ClpS is a bacterial adapter that recognizes proteins by their N-terminal residue and delivers them to the ATP-dependent Clp protease. The site addressed here was a hydrophobic pocket between helices, bordered by an acidic loop, and the binder was a nanobody.

Target sequence: MSQNDQQGDVATQKKSKTKAQKPRLFKVIFHNDDYTTMEFVVRALEVIFNKSPAEATQIMLRIHKRGQGVAGVYSREVAETKVHQTKEWARQEGHPLMVTMEPE

Starting nanobody: QVQLVESGGGLVQPGGSLRLSCAASGFTISDYLMGWYRQAPGKQRELVARFIIGGGAQYADSVKGRFTISGDNAKNTVYLQMNSLKPEDTAVYYCNAEPHMGGGPVEGLVYWGQGTQVTVSS

Backbone model:
């Protein structure tokens, strides 16, 4: 079909030519800003994105140093949910954190 | 040793003004997101104002236009000018310093002062 994904799938099967449909995966991306606290970023990565404390800190530092960082890679619906949850929580705590998603 | 010491609280009539001060030691306030929070009896602590010196300030909707956060780098002190005070502003006010994504020490901790009481009563 016309949807192209860059992410390879673990598929199985046979039918010849075919091939399983490859699910399109999406990166969830945090973008740096001047006012969001480091503590919030780490907490969001731990709670919403299920990162360990060490992984969350590494991702936070990447966002800080490089201007953005990938929080995780998920199916479309899961990525959309996590983007929404993260933005909503950030707004509740007064952080201007920008969170987006894009195809892997 | 890091300390944040608030002062300037007290009893004031509705419509009055107070200026709170937060003297910081052990770190440079320009390296942190500096803020004021308040906690009324029986309520959760809430953000009042915060800023990075030289940058923009963020205010709670309930205090916009009445309160102003500012800082003095030479004195390493942050202020909260509170005008047109209302009984609803009655609370313990806490000074806060936090690392932020825009800069400052990556290994810094979140610091809180001991608080200063503000009571607005006729």
């Amino acid at each position: 079909m016309s949807q192209n994904d860059q992410q390879g799938d673990v598929a199985t099967q046979k039918k010849s030519k075919t091939k399983a449909q490859k699910p399109r995966l999406f990166k969830v991306i945090f973008h740096n800003d001047d006012y969001t606290t480091m503590e919030f970023v780490v907490r969001a990565l731990e709670v919403i994105f299920n990162k360990s404390p060490a992984e969350a800190t590494q991702i936070m530092l990447r966002i800080h140093k490089r201007g953005q960082g990938v929080a995780g890679v998920y199916s479309r619906e899961v990525a959309e949910t996590k983007v929404h949850q993260t933005k909503e929580w950030a707004r509740q705590e007064g952080h201007p954190l920008m969170v987006t998603m894009e195809p892997e | 040793q890091v300390q944040l010491v608030e002062s300037g609280g007290g009893l004031v009539q509705p419509g009055g003004s107070l200026r709170l001060s937060c003297a910081a030691s052990g770190f440079t306030i320009s390296d942190y997101l500096m803020g004021w929070y308040r906690q009324a009896p029986g309520k959760q602590r809430e953000l009042v104002a915060r800023f990075i010196i030289g940058g923009g300030a963020q205010y709670a909707d309930s205090v916009k236009g009445r309160f102003t956060i500012s800082g003095d780098n030479a004195k390493n002190t942050v202020y909260l000018q509170m005008n047109s005070l209302k009984p609803e502003d009655t609370a313990v006010y806490y000074c806060n310093a936090e690392p932020h994504m825009g800069g400052g020490p990556v290994e810094g901790l979140v610091y809180w002062g001991q608080g200063t009481q503000v009571t607005v009563s006729s």

Nothing was measured in a lab: all structures were predicted, and each outcome reflects how a model scored the interface. Residues are numbered sequentially along each chain, not by an antibody scheme. Each mutant was built on, and compared with, the best design so far, called the reference.

## Mutant 1: R50K/G56P/M101V

In the nanobody's CDR2, R50 hydrogen-bonded to the backbone of target E93 and G94, and the G56 backbone to target Y35. In CDR3, M101 reached into the pocket. The triple mutant scored far below the reference, and the model could not place it reliably. Any of the three mutations might have been responsible.

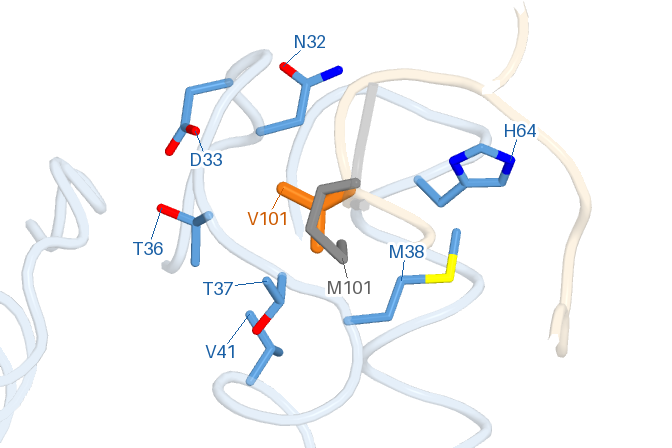
M101V near target N32, T36, M38, V41 and H64, with the old side chain in gray, the new one in orange and target residues in blue. Each close-up shows one of several predicted models, with close polar atoms joined by dashes; the description keeps to bonds found in a majority of the models.

## Mutant 2: R50F/E98D/M101E

R50 and M101 changed again, along with nanobody E98, which rested against target T37. The result was a large predicted loss, with no trustworthy complex to inspect. Phenylalanine cannot supply arginine's side-chain hydrogen bonds, and burying glutamate among hydrophobic residues is usually costly, so both were plausible causes.

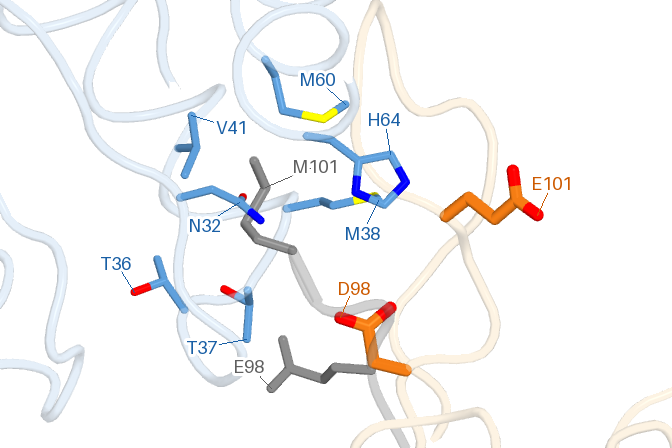
M101E and E98D, overlaid on the reference pose near target T37, M38, V41 and M60.

## Mutant 3: E98Q

Besides touching target T37, nanobody E98 lay near another negative charge, target E39. Swapping it for uncharged glutamine was predicted to be neutral, and the mutation was not kept. Q98 still met T37, which suggested that the charge mattered little here.

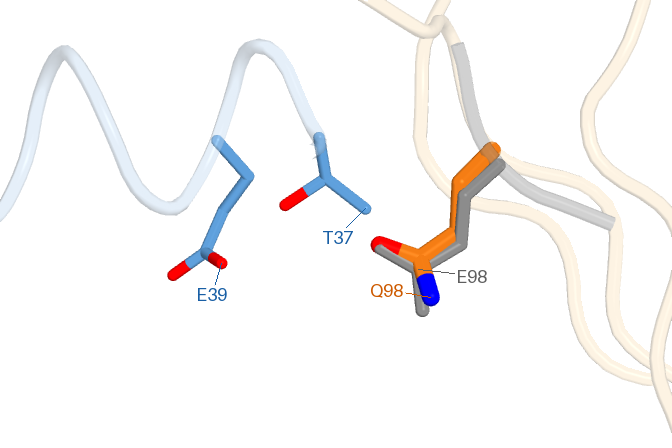
E98Q beside target T37 and E39.

## Mutant 4: H100P/M101Q/G102S

These consecutive CDR3 residues followed the target's acidic loop: H100 hydrogen-bonded to the backbone of D34, M101 to that of T36, and G102 to that of D33. Predicted binding was far weaker, and no dependable pose emerged. Proline may have distorted the nanobody loop, or polar glutamine may have suited the pocket poorly, but the effects could not be separated.

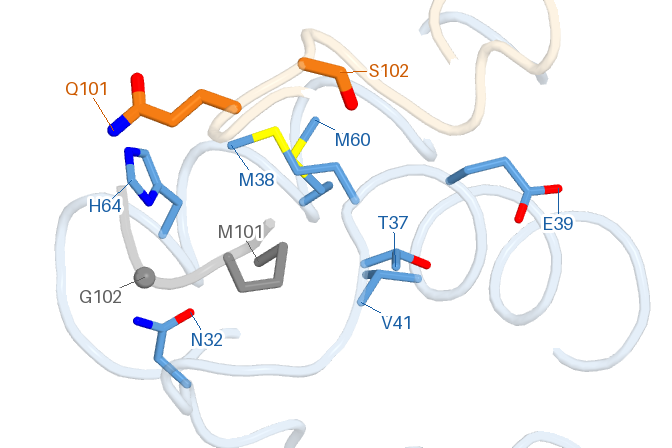
M101Q and G102S, overlaid on the reference pose near target N32, M38, M60 and H64.

## Mutant 5: M101F

This time nanobody M101 changed alone. Its side chain had nestled among target T36, M38, V41, M60, I63 and H64. Phenylalanine scored far below methionine and left the docking uncertain. Being hydrophobic was evidently not enough, perhaps because a rigid ring could not fit where a flexible chain had.

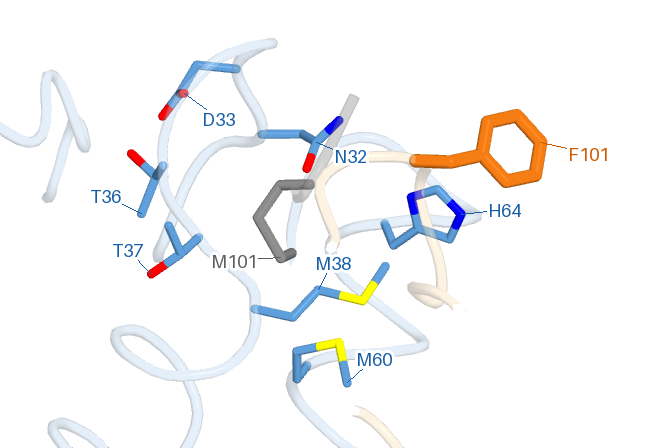
M101F, overlaid on the reference pose among target T36, M38, M60 and H64.

## Mutant 6: M101T

The same pocket-filling methionine became threonine, which is short, branched and polar. This was predicted to be deleterious. The model offered no reliable arrangement, but threonine probably fell short of the hydrophobic walls that methionine had reached.

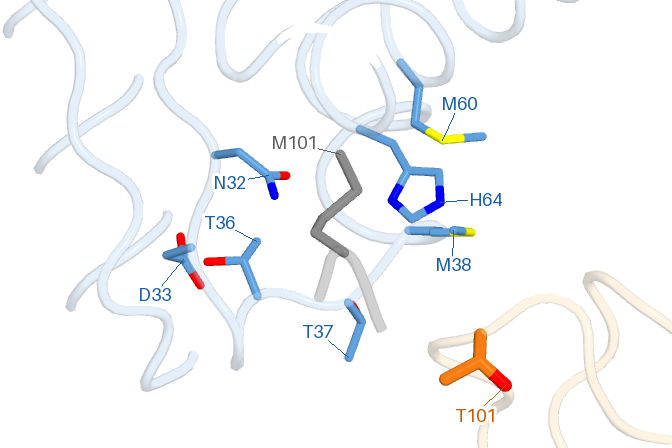
M101T, overlaid on the reference pose near target N32, T36, M38 and M60.

## Mutant 7: G55R/P99A/G108L

Nanobody G55 only grazed target Y35, P99 leaned on target M38 and shared a backbone hydrogen bond with it, and G108 had no consistent partner. The combination gave a predicted gain and became the reference.

R55 lay against target Y35 and hydrogen-bonded to the D34 backbone, while A99 preserved proline's contacts and L108 still had no consistent partner. Nanobody L109 and V110 now reached target M38 and E39, respectively, although G56 lost its bond to Y35. Broader coverage of the pocket's rim may have helped, but no single mutation could be credited.

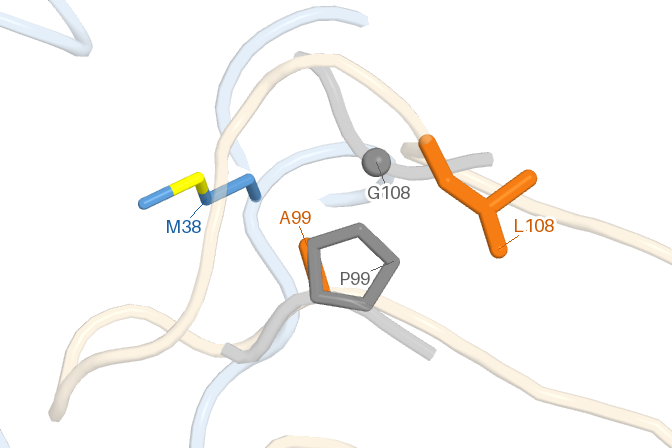
P99A and G108L shown with target M38.

## Mutant 8: R50W/I52V/V110L

In the new reference, nanobody R50 still held the backbone of target E93 and G94, I52 touched target Y35, and V110 touched target E39. Changing all three brought a large predicted loss and no convincing pose. Tryptophan for arginine was the most drastic swap chemically, though the subtler two could also have contributed.

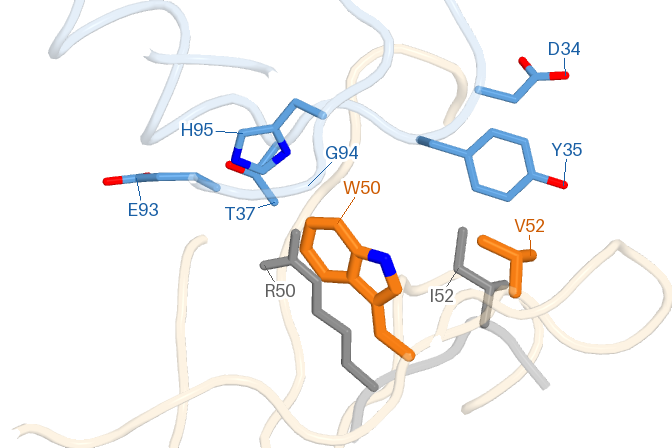
R50W and I52V near target D34, Y35, E93 and G94.

## Mutant 9: E98N/A99T/G102K

Nanobody E98 contacted target T37, while A99 and G102 paired their backbones with target M38 and D33. The mutant scored below the reference.

K102 spread across target N32, D33 and D34 but lacked glycine's backbone bond, and T99 kept its bond to M38 without the packing. Nanobody R55 gained a salt bridge to D34, while I52 and L109 lost their contacts. The interface seemed to have shifted, possibly to accommodate the larger side chains.

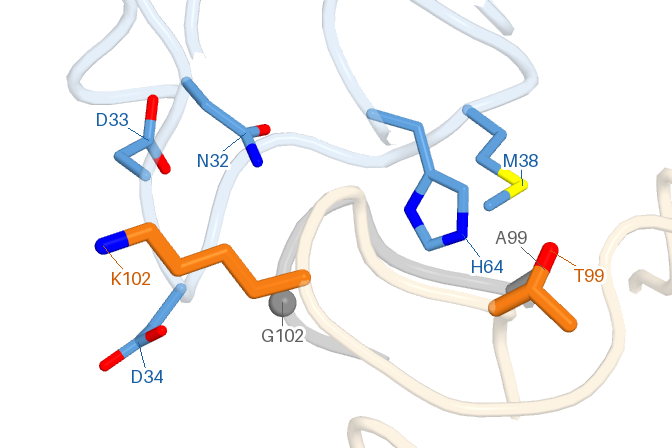
G102K and A99T near target N32, D33, D34 and M38.

## Mutant 10: R50M/I52G/L109F

These mutations altered the nanobody's contacts with target E93 and G94 (through R50), Y35 (through I52) and M38 (through L109). They were predicted to be strongly deleterious, and the complex could not be modelled with confidence. Removing both arginine's polar tip and isoleucine's side chain probably left CDR2 with less to grip.

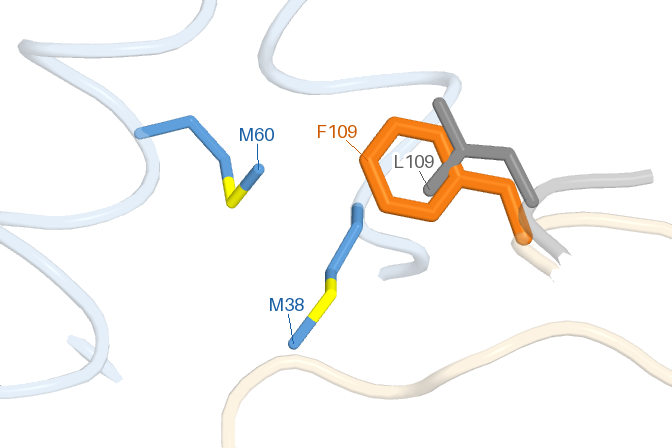
L109F shown with target M38 and M60.

## Mutant 11: L33H/G102S/G103E

Nanobody L33, in CDR1, brushed target Y35 and T37. G102 bonded to the target D33 backbone, and G103 skimmed target M38 and H64. Predicted binding was much weaker, with no settled pose. The glycines may have let CDR3 turn tightly, and a new glutamate near an acidic loop could have added repulsion.

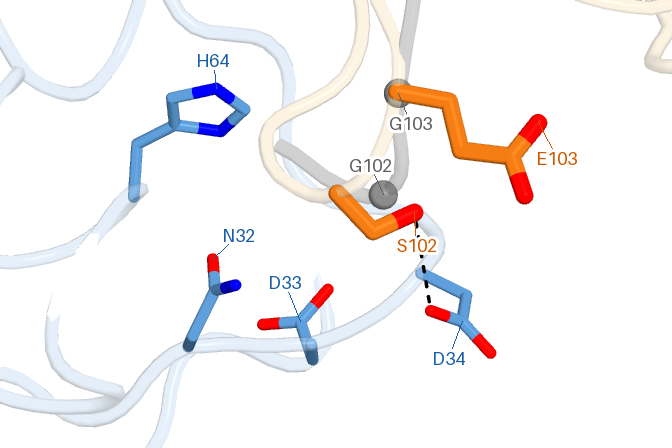
G102S and G103E beside target N32, D33, D34 and H64.

## Mutant 12: G102L

Here only nanobody G102, the backbone partner of target D33, was replaced. Leucine produced a predicted loss. It retained that bond and added packing against target N32, D33 and D34, but neighboring H100 lost its hydrogen bond to the D34 backbone. A side chain here probably nudged CDR3 out of alignment, at a cost the added contacts did not repay.

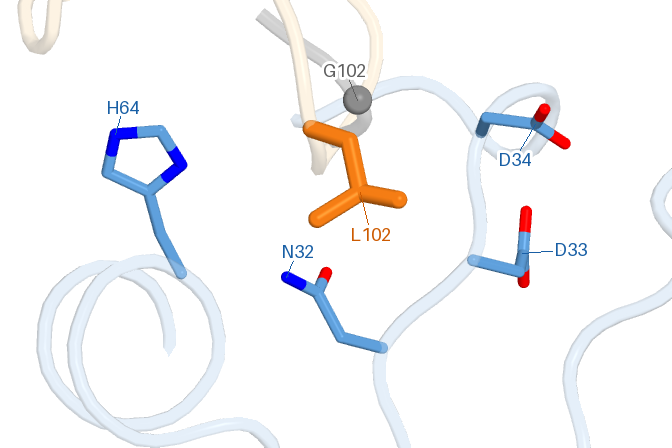
G102L beside target N32, D33, D34 and H64.

## Mutant 13: E98Q/M101L/G104P

Nanobody E98 sat against target T37, M101 occupied the pocket, and G104 made no lasting contact. The mutant scored about level with the reference and was not carried forward.

L101 kept the backbone bonds to target T36 and H64 and touched V41 and I63, though no longer M38 or M60. Q98 stayed on T37, and P104 made only glancing contact. Leucine appeared to be an acceptable pocket residue, at least in this combination.

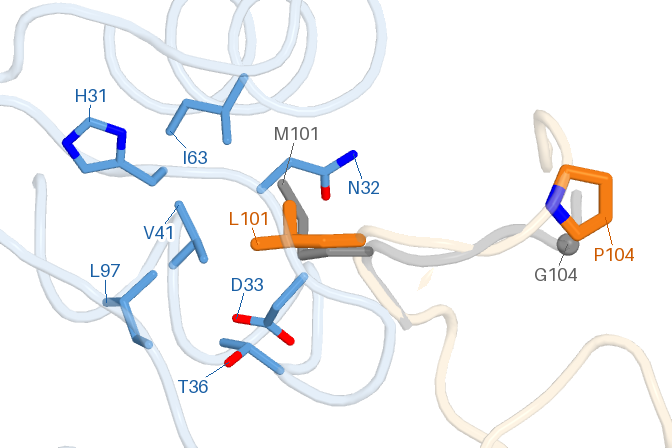
M101L and G104P with target N32, T36, V41 and I63.

## Mutant 14: E98Q/H100T/M101L

The same mutations at 98 and 101 were now joined by one at nanobody H100, which hydrogen-bonded to the target D34 backbone. This set scored far above the reference and replaced it.

T100 preserved that bond and also packed against target D34 and Y35, while Q98 and L101 sat as in mutant 13. Nanobody R55 formed a salt bridge with D34, and the G102 backbone bonded to target N32. Threonine's closer fit to the acidic loop was a likely explanation, although the two mutants also differed at 104.

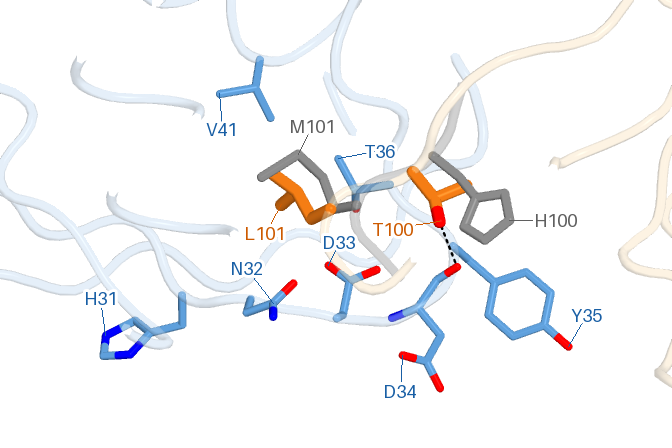
M101L and H100T with target N32, D34, Y35, T36 and V41.

## Mutant 15: L33F/I52A/L109V

Nanobody L33 lightly touched target Y35 and T37, I52 rested on Y35, and L109 lay across target M38 and E39. Enlarging the first and shrinking the others led to a large predicted loss. No credible pose remained, but the smaller side chains may have left gaps at the rim.

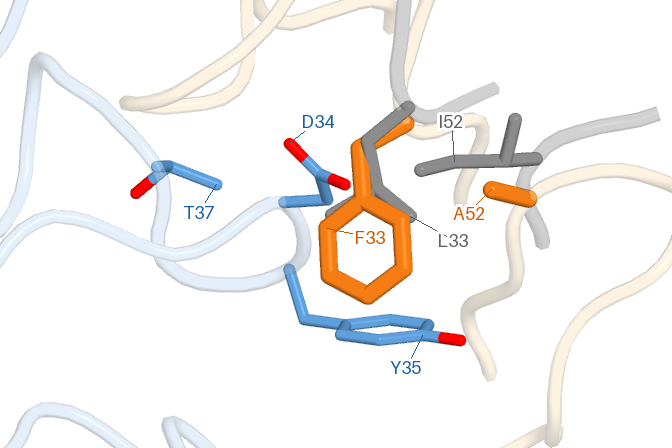
L33F and I52A near target D34, Y35 and T37.

## Mutant 16: R50V/A99S/G102V

All three nanobody residues made hydrogen bonds to the target: R50 to E93 and G94, A99 to M38, and G102 to N32 and D33. The mutant fell far below the reference in predicted binding.

V50 had no stable contact, and S99 kept only its backbone bond. V102 pressed against the acidic loop without glycine's hydrogen bonds. Losing polar anchors in both CDRs probably outweighed that new packing.

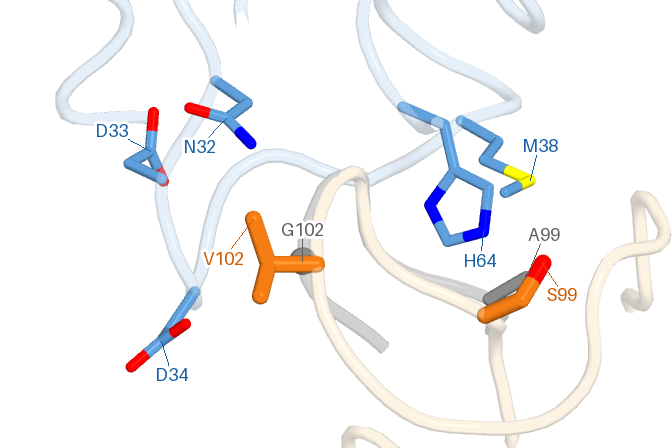
G102V and A99S near target N32, D33, D34 and M38.

## Mutant 17: I52Q/G104F/L109T

Nanobody I52 covered target Y35, L109 covered target M38 and E39, and G104 just reached target H64. The mutations were predicted to be highly deleterious.

Q52 only grazed target D34, neither F104 nor T109 engaged the target consistently, and nanobody R50 lost its bond to G94. Polar replacements at 52 and 109 plausibly gave up useful hydrophobic packing, though G104F may have shared the blame.

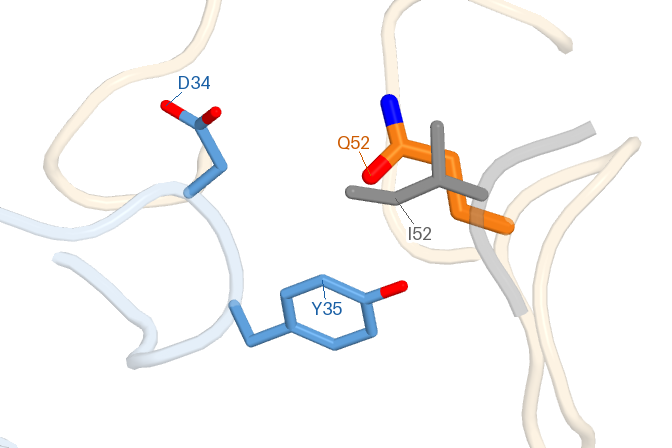
I52Q beside target D34 and Y35.

## Mutant 18: L101M

Nanobody L101, which packed against target N32, T36, V41 and I63, reverted to methionine. Predicted binding was stronger, and this became the reference.

M101 again reached target M38, M60 and H64 and recovered its backbone bond to N32, while nanobody V106 met target L61. Some contacts made by A99, T100 and G102 disappeared. Methionine's longer, flexible chain probably filled the pocket better, which suggested that mutant 14 had gained despite its leucine.

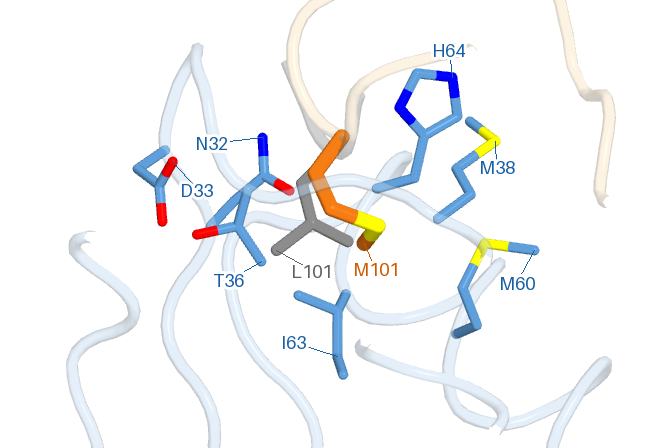
L101M among target N32, T36, M38, M60, I63 and H64.

## The final design

Mutant 18 was the best overall and scored far above the starting nanobody. It carried G55R/E98Q/P99A/H100T/G108L, and its interface was predicted with confidence.

Final sequence: QVQLVESGGGLVQPGGSLRLSCAASGFTISDYLMGWYRQAPGKQRELVARFIIGRGAQYADSVKGRFTISGDNAKNTVYLQMNSLKPEDTAVYYCNAQATMGGGPVELLVYWGQGTQVTVSS

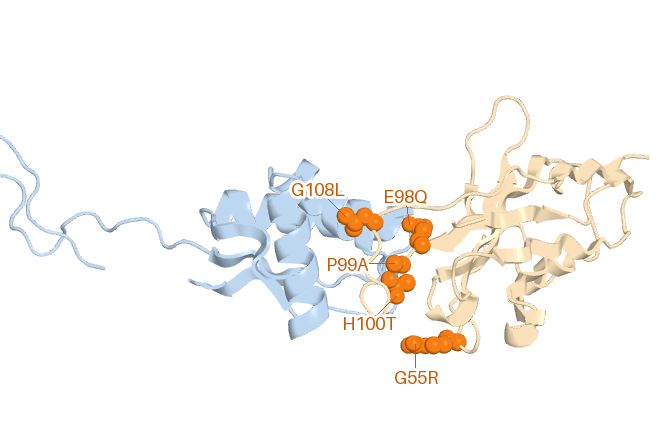
The final complex, with the target in pale blue, the nanobody in pale orange and side chains that differ from the start as orange spheres.

## What ClpS wants from a binder

The predictions favored a flexible hydrophobic side chain in the pocket at nanobody position 101. Methionine did best and leucine was tolerated, whereas phenylalanine and threonine were each predicted losses. Around it, positions 99 to 102 hydrogen-bonded to the target backbone between D33 and M38. The best design used alanine at 99, threonine at 100 and glycine at 102, and every mutant with a side chain at 102 scored lower.

At the rim, the favored nanobody had R50 bonding to the backbone of target E93 and G94, R55 pairing with target D34, and I52 against target Y35. Its aliphatic V106, L108 and V110 covered target M38, E39, V42 and L61, while removing the charge at 98 made little difference alone. Replacing nanobody R50, I52 or L109 always accompanied a large predicted loss. Those residues were only changed in combinations, so their individual roles remained uncertain, but the predictions favored leaving all three in place.